The surface covered by this nanobody lay almost entirely on helices of its target, a Zn-ribbon-containing, possibly RNA-binding protein from Porphyromonas macacae. It combined nonpolar residues, including Leu40, Pro42, Phe43, Leu70 and Ile73, with polar and charged ones such as Lys45, Gln69, Glu76 and Lys80.

Target sequence: MRRAEPQRLGDVLDEWLTNEPELHERLMEAKLLQILPTALGPFEKFIAKKYVRDGILYLRMHSAAARQQLMTIREELRQKLNEQVGVELLRDIDIR

Starting nanobody: EVQLVESGGGLVQAGGSLRLSCVASGIISKLKAMAWYRQPPGNERDWVATILNGWTAYADSVKGRFTVSRDNAKNTLYLQMNSLEPEDTATYYCWDMLKFIWGQGTLVTVSS

A model of the two together, with the target as the first chain:
């Protein structure tokens, strides 16, 4: 076939991800961390450390005031982040 | 279905003022975590201001000049912009933090 196009990287990753559930989870965690700065908005500048482990998003914060405010929407934020990622990745958000 | 529609943009002289509005359709109780962003021509979208319940925060470049507020009875978010500078020229977007919904944007042009 003269119309052979380069296989798109996305197509190769989709097939591979179907066969690699742990890799799929790692990629969904990466996706979450990519969208997180926008999701956190002004709280982003108060974040000292952020990472995902065992279905929990850990946020270590510089400011107790910012932490208390973010805590008031913690569960709603968790639900929305899972929706944006497309899977129930987070079972909790740990804000310290 | 929730939608956000910004209005109030336009052309204004430096030193002038504008008030932007963002009207949300849908359930009123969801305006508790809202923000304004702006995208200057040819640049990335930058955070401007946030309101979460009674807490407000502002980017350093707009502190003292811009005020975010909301009227939950009207399901509307406001951005009062005073002492406008040419650097404030951008398309302004409202954003719902909990629903991840952006408005379509309203253009503000500040001439010197």
């Amino acid at each position: 076939m003269r119309r052979a196009e380069p296989q798109r990287l996305g197509d190769v990753l989709d097939e591979w991800l179907t066969n690699e559930p742990e890799l799929h989870e790692r990629l969904m965690e990466a996706k979450l961390l990519q969208i997180l700065p926008t999701a956190l908005g002004p709280f982003e500048k108060f974040i000292a450390k952020k990472y995902v482990r065992d279905g929990i998003l850990y946020l270590r914060m510089h400011s107790a005031a910012a932490r208390q405010q973010l805590m008031t929407i913690r569960e709603e934020l968790r639900q929305k982040l899972n929706e944006q990622v497309g899977v129930e990745l987070l079972r909790d958000i740990d804000i310290r | 279905e929730v939608q956000l529609v910004e209005s109030g943009g336009g052309l204004v002289q430096a030193g002038g003022s504008l008030r932007l509005s963002c009207v949300a359709s849908g359930i009123i109780s969801k305006l508790k975590a809202m923000a304004w962003y702006r995208q200057p021509p040819g640049n990335e979208r930058d955070w401007v201001a946030t309101i979460l319940n009674g807490w407000t925060a502002y980017a350093d470049s707009v502190k003292g000049r811009f005020t975010v507020s909301r009227d939950n009875a009207k399901n509307t978010l406001y951005l009062q912009m005073n002492s406008l500078e040419p650097e404030d020229t951008a398309t302004y977007y409202c954003w719902d933090m909990l629903k991840f919904i952006w408005g379509q944007g309203t253009l503000v042009t500040v001439s010197s």

All structures and effects on binding described here came from computation rather than experiment. Residues are numbered sequentially along each chain, not by an antibody scheme. Each step altered the incumbent, the best binder up to that point, and was compared with it.

## Step 1: L52S+L98H

L52S+L98H weakened predicted binding. Binder Leu52 in CDR2 had rested against target Phe43 and Ile73, and Leu98 in CDR3 against target Ile73 and Glu76. The variant could not be placed reliably. Two more polar side chains probably covered this patch poorly, though their effects were not separated.

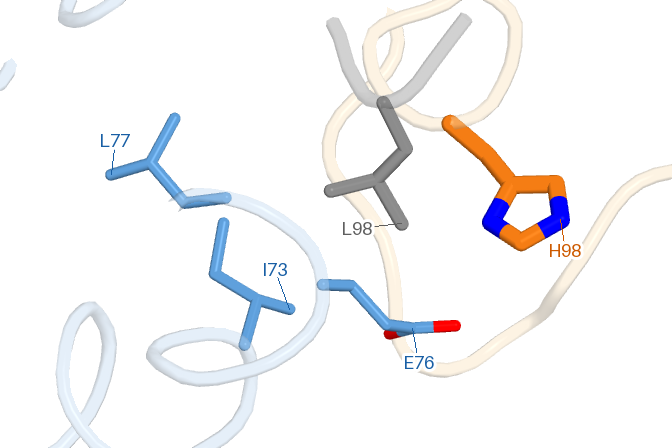
L98H overlaid on the earlier pose, with the old side chain gray, the new one orange and target Ile73, Glu76 and Leu77 blue. Here and below, any dashes link polar atoms that lie close in one sampled model; some don't hold up in repeat predictions, and the text doesn't count them.

## Step 2: N53H+F100Y

Predicted binding was weaker with N53H+F100Y. Binder Asn53 had only grazed target Thr72, whereas Phe100 had lain against target Ala39, Lys80 and Gln84. Without a dependable model of the complex, neither the new imidazole nor the added hydroxyl could be singled out.

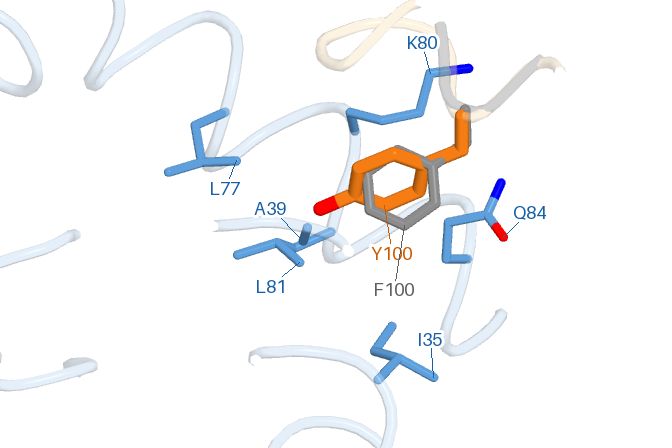
F100Y overlaid on the earlier pose, near target Ala39, Lys80 and Gln84.

## Step 3: N53Q

N53Q alone gave weaker predicted binding. It kept the amide but lengthened the side chain by one carbon, and no clear binding mode emerged. The original faint contact with target Thr72 did not explain the loss.

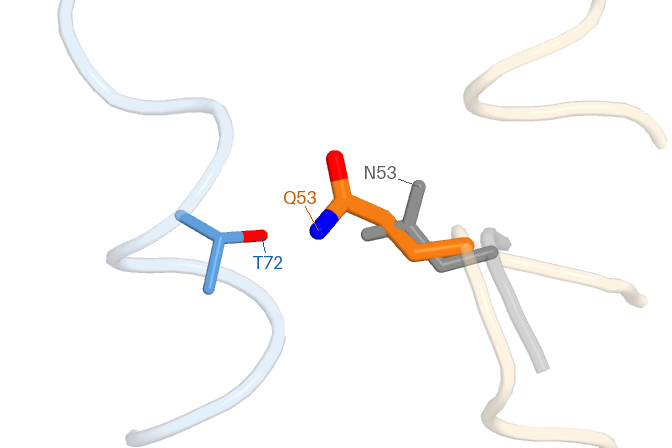
N53Q beside target Thr72.

## Step 4: M97I

With M97I, predicted binding weakened. Binder Met97 in CDR3 had reached target Leu40, Phe43 and Ile73, while the variant's placement was uncertain. Isoleucine is also nonpolar, so this site may depend on methionine's flexible, unbranched shape.

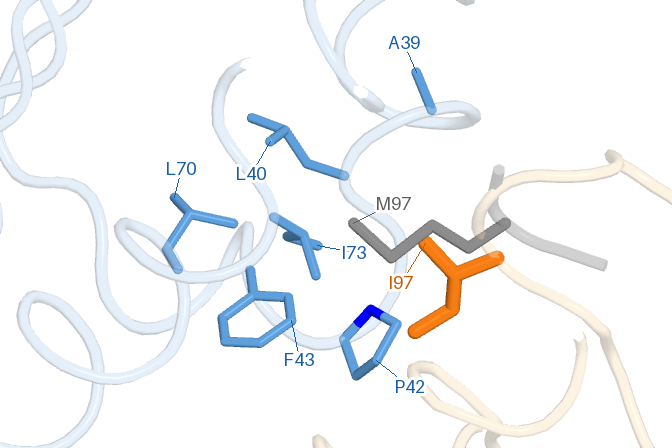
M97I among target Leu40, Phe43 and Ile73.

## Step 5: T50A+W55F

T50A+W55F strengthened predicted binding and became the incumbent. Binder Thr50 had touched target Pro42, and Ala50 met both Pro42 and Phe43. The ring at binder position 55 moved from target Phe43 and Gln69 to Phe46.

Elsewhere, binder Ala35 and Tyr37 gained target Pro42 and binder Leu52 gained target Leu70, although Met97 lost target Ile73. The smaller CDR2 side chains may together have let the surfaces settle closer.

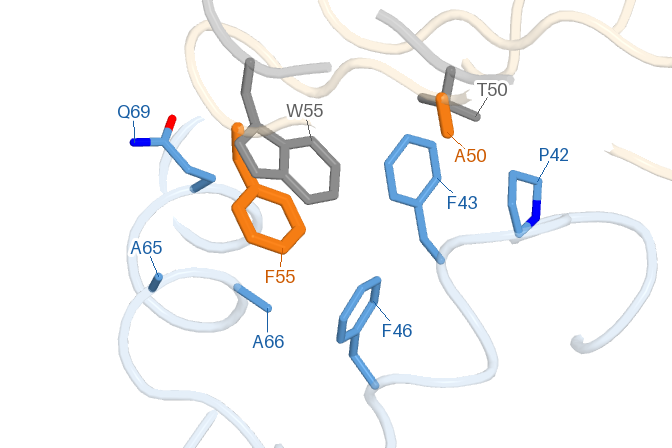
T50A+W55F with target Pro42, Phe43, Phe46 and Gln69.

## Step 6: L52M+Y58S+L98V+F100L

L52M+Y58S+L98V+F100L made predicted binding far weaker. Binder Tyr58 had merely brushed target Lys45, but Leu52 had fitted among target Phe43, Gln69, Leu70 and Ile73. Binder Leu98 and Phe100 had together covered target Ile73, Glu76, Thr38 and Lys80. No credible complex resulted, perhaps because three packing residues were reshaped at once.

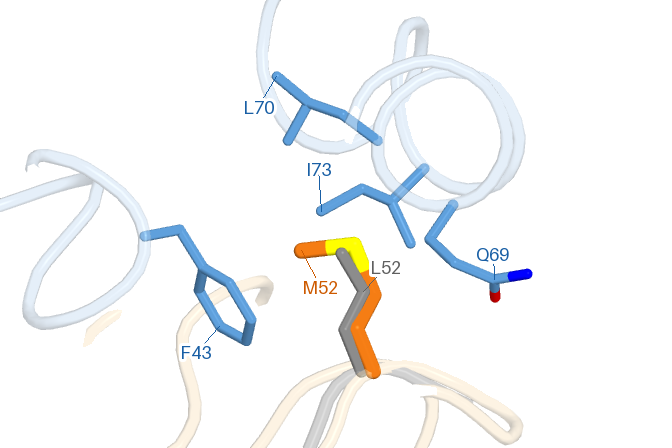
L52M among target Phe43, Gln69, Leu70 and Ile73.

## Step 7: K30E+F55W

K30E+F55W left predicted binding essentially unchanged and was not kept. Binder position 30 made no lasting contact with either charge. Trp55 touched target Phe43, Phe46, Ala66 and Gln69, where phenylalanine had met only Phe46, yet the broader contact brought no net gain. This hinted that T50A mattered more in step 5, without isolating it.

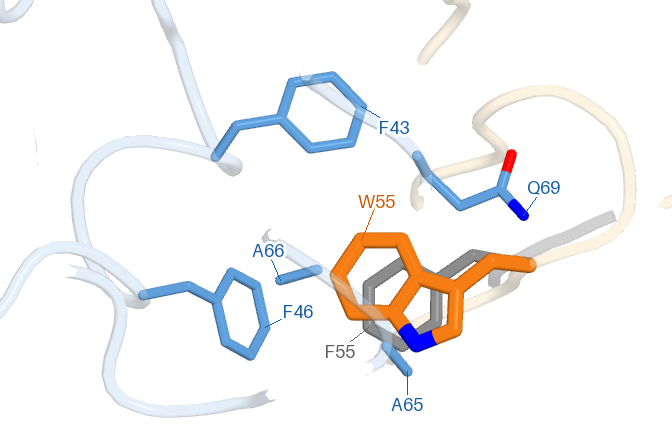
F55W with target Phe43, Phe46, Ala66 and Gln69.

## Step 8: L52M+Y58R+L98A+F100I

Predicted binding was much weaker after L52M+Y58R+L98A+F100I. The positions matched step 6, and the bound arrangement was again unresolved. Binder Ala98 would cover less of target Ile73 than leucine had, and Arg58 might repel target Lys45, but both explanations were conjecture.

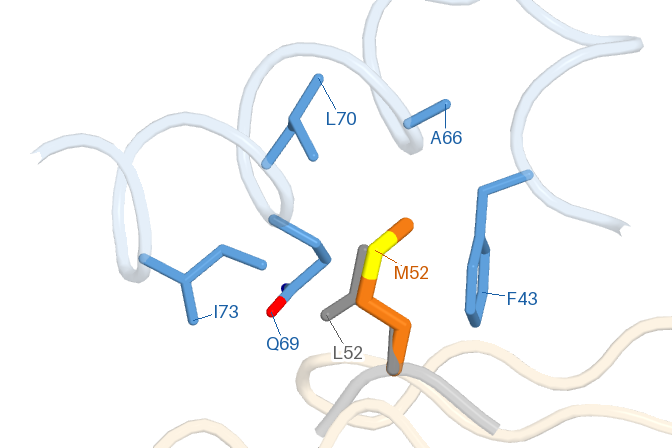
L52M overlaid on the earlier pose, near target Phe43, Gln69, Leu70 and Ile73.

## Step 9: I51S+L52D+A57R+L98F

I51S+L52D+A57R+L98F greatly weakened predicted binding. Binder Ile51 had skimmed target Phe43, and Ala57 had rested on target Phe46. The variant had no trustworthy placement. Putting a carboxylate in the largely nonpolar site of binder Leu52 was plausibly costly, as was the added bulk at positions 57 and 98.

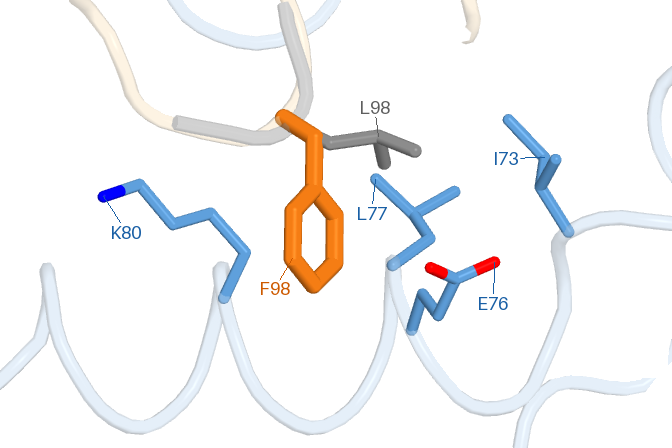
L98F overlaid on the earlier pose, near target Ile73, Glu76, Leu77 and Lys80.

## Step 10: K30N+L98W

K30N+L98W led to weaker predicted binding. Binder position 30 still had no stable partner. Trp98 kept leucine's contacts with target Ile73 and Glu76 and added Leu77, so the contacts alone did not account for the decline. The indole may have been too large to fit comfortably.

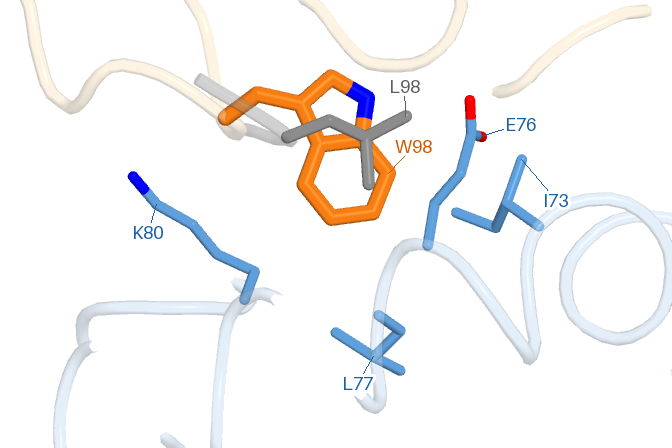
L98W against target Ile73, Glu76 and Leu77.

## Step 11: A33L+A50Q

Far weaker predicted binding followed A33L+A50Q. Binder Ala33 had sat just within reach of target Phe43 and Ile73, and Ala50 against target Pro42 and Phe43. The variant could not be positioned with confidence, suggesting too little room for one or both larger side chains.

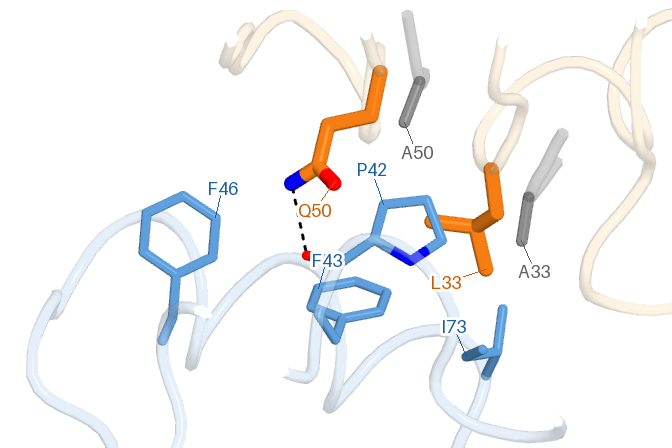
A33L+A50Q with target Pro42, Phe43, Phe46 and Ile73.

## Step 12: A57D

A57D made predicted binding stronger and was carried forward. Binder Asp57 retained alanine's contact with target Phe46 and formed a salt bridge to target Lys45. As this was the only change, the new charge pair was the likely source of the gain.

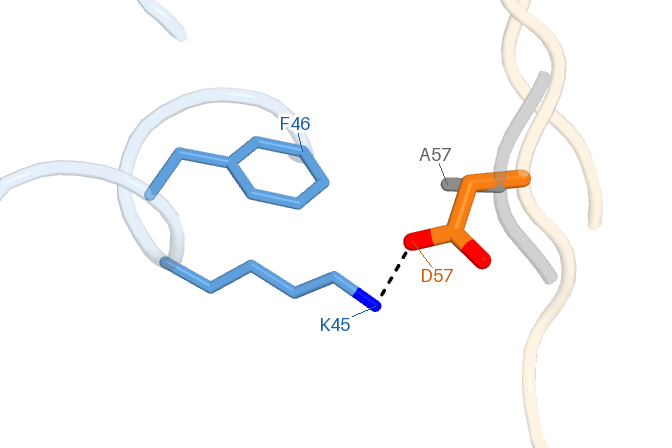
A57D beside target Lys45 and Phe46.

## Step 13: A33K+I51M

With A33K+I51M, predicted binding was far weaker. Both original residues had lightly touched target Phe43, and the variant yielded no reliable complex. Together with step 11, this suggested that binder position 33 needed to stay small, although it was never changed alone.

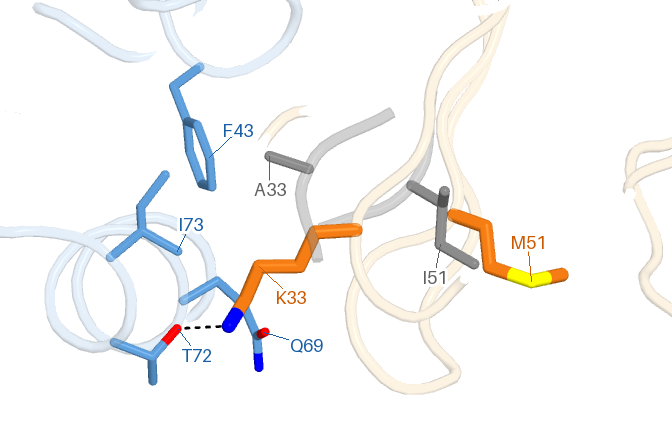
A33K+I51M near target Phe43, Gln69, Thr72 and Ile73.

## Step 14: A35V

A35V weakened predicted binding. Binder Val35 met target Pro42, as alanine had. Binder Phe55 gained target Ala66, but Trp95 lost target Gly41 and Phe100 lost target Thr38. In this setting, the extra bulk may have nudged CDR3 away from the target.

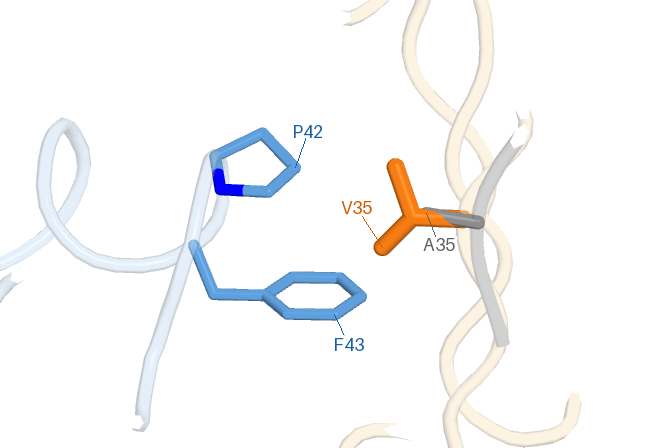
A35V beside target Pro42 and Phe43.

## Step 15: K30E+A35V+G54D+F100T

Predicted binding was stronger with K30E+A35V+G54D+F100T, which became the incumbent. Binder Phe100 had spread over target Thr38, Ala39, Lys80 and Gln84, whereas Thr100 hydrogen-bonded to target Lys80. The backbone hydrogen bond to that lysine passed from binder Lys99 to Met97.

Binder Val35 now reached target Phe43 as well as Pro42, and Ala33 also closed on target Phe43, while binder Ala50 and Trp95 lost target Pro42 and Ala39, respectively. Binder Asp54, like glycine, hardly met target Gln69, and Glu30 lay near the like charge of target Glu76. The smaller Thr100 may have allowed a fit that accommodated Val35, but the gain could be assigned only to the whole set.

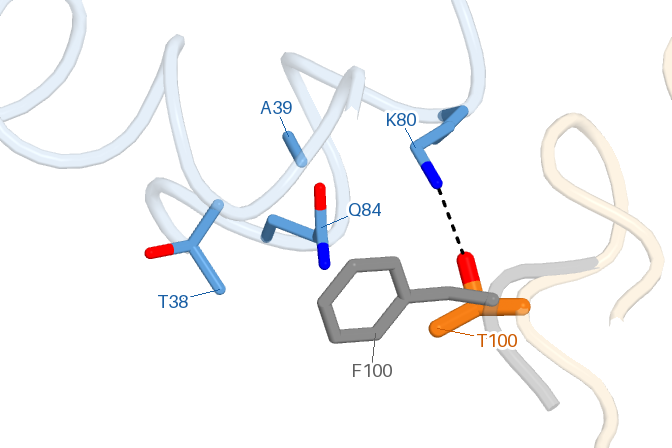
F100T with target Thr38, Ala39, Lys80 and Gln84.

## Step 16: L98Y

L98Y sharply weakened predicted binding. Binder Tyr98 stayed on target Ile73 and Glu76 but lost Leu77. Although Met97 regained target Ile73, the salt bridge from binder Lys32 to target Glu76 disappeared, as did the contact of Ala33 with target Phe43. The ring probably displaced its neighbours, consistent with the losses in variants carrying histidine, phenylalanine or tryptophan here.

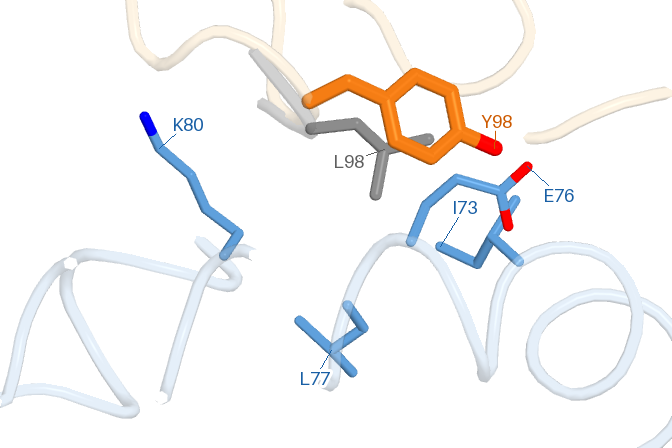
L98Y near target Ile73, Glu76, Leu77 and Lys80.

## Step 17: V35A+A50T+D57A+T100F

V35A+A50T+D57A+T100F restored four starting residues and left predicted binding far weaker. The salt bridge to target Lys45 vanished, binder positions 33 and 35 withdrew from target Phe43, and Thr50 touched target Pro42 and Phe43. Binder Phe100 exchanged threonine's hydrogen bond for packing against target Ala39, Lys80 and Gln84. The result supported the replaced residues as a group.

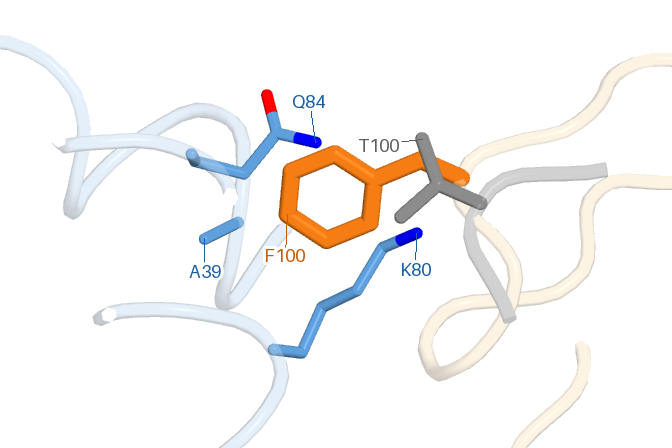
T100F with target Ala39, Lys80 and Gln84.

## Final design and target preferences

The best design came from step 15 and carried K30E+A35V+T50A+G54D+W55F+A57D+F100T. Its predicted binding was far stronger than that of the starting nanobody, and its interface was modelled with confidence.

Final nanobody: EVQLVESGGGLVQAGGSLRLSCVASGIISELKAMVWYRQPPGNERDWVAAILNDFTDYADSVKGRFTVSRDNAKNTLYLQMNSLEPEDTATYYCWDMLKTIWGQGTLVTVSS

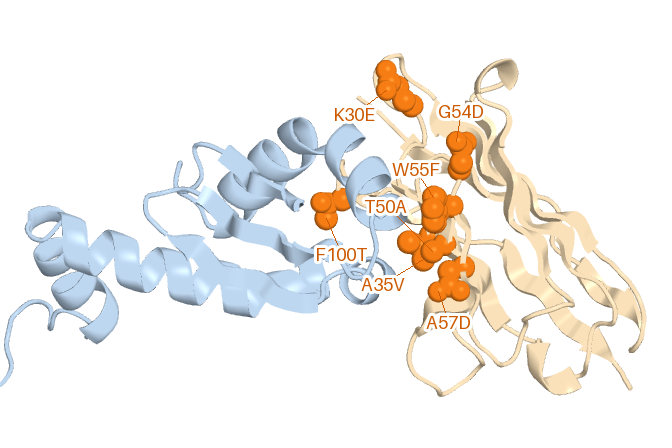
The final complex, with the target pale blue, the binder pale orange and side chains that differ from the start as orange spheres.

The predictions favored closely fitted nonpolar side chains over target Leu40, Phe43, Leu70, Ile73 and Leu77, supplied by binder Leu52, Met97 and Leu98. Around target Pro42 and Phe43 they favored small residues, namely binder Ala33 and Ala50, with Val35 accepted only alongside other changes. Either phenylalanine or tryptophan appeared workable at binder position 55.

Around this core, the favored design paired binder Asp57 with target Lys45 and binder Lys32 with target Glu76. Hydrogen bonds joined binder Asn53 to target Gln69 and Thr72, and binder Thr100 and the Met97 backbone to target Lys80.

The predictions disfavored rings at binder position 98, isoleucine at 97 and glutamine at 53, as well as combinations that replaced Leu52 or enlarged Ala33 or Ala50. Overall, they favored a snug core with matched polar partners over larger side chains that simply touched more of the target.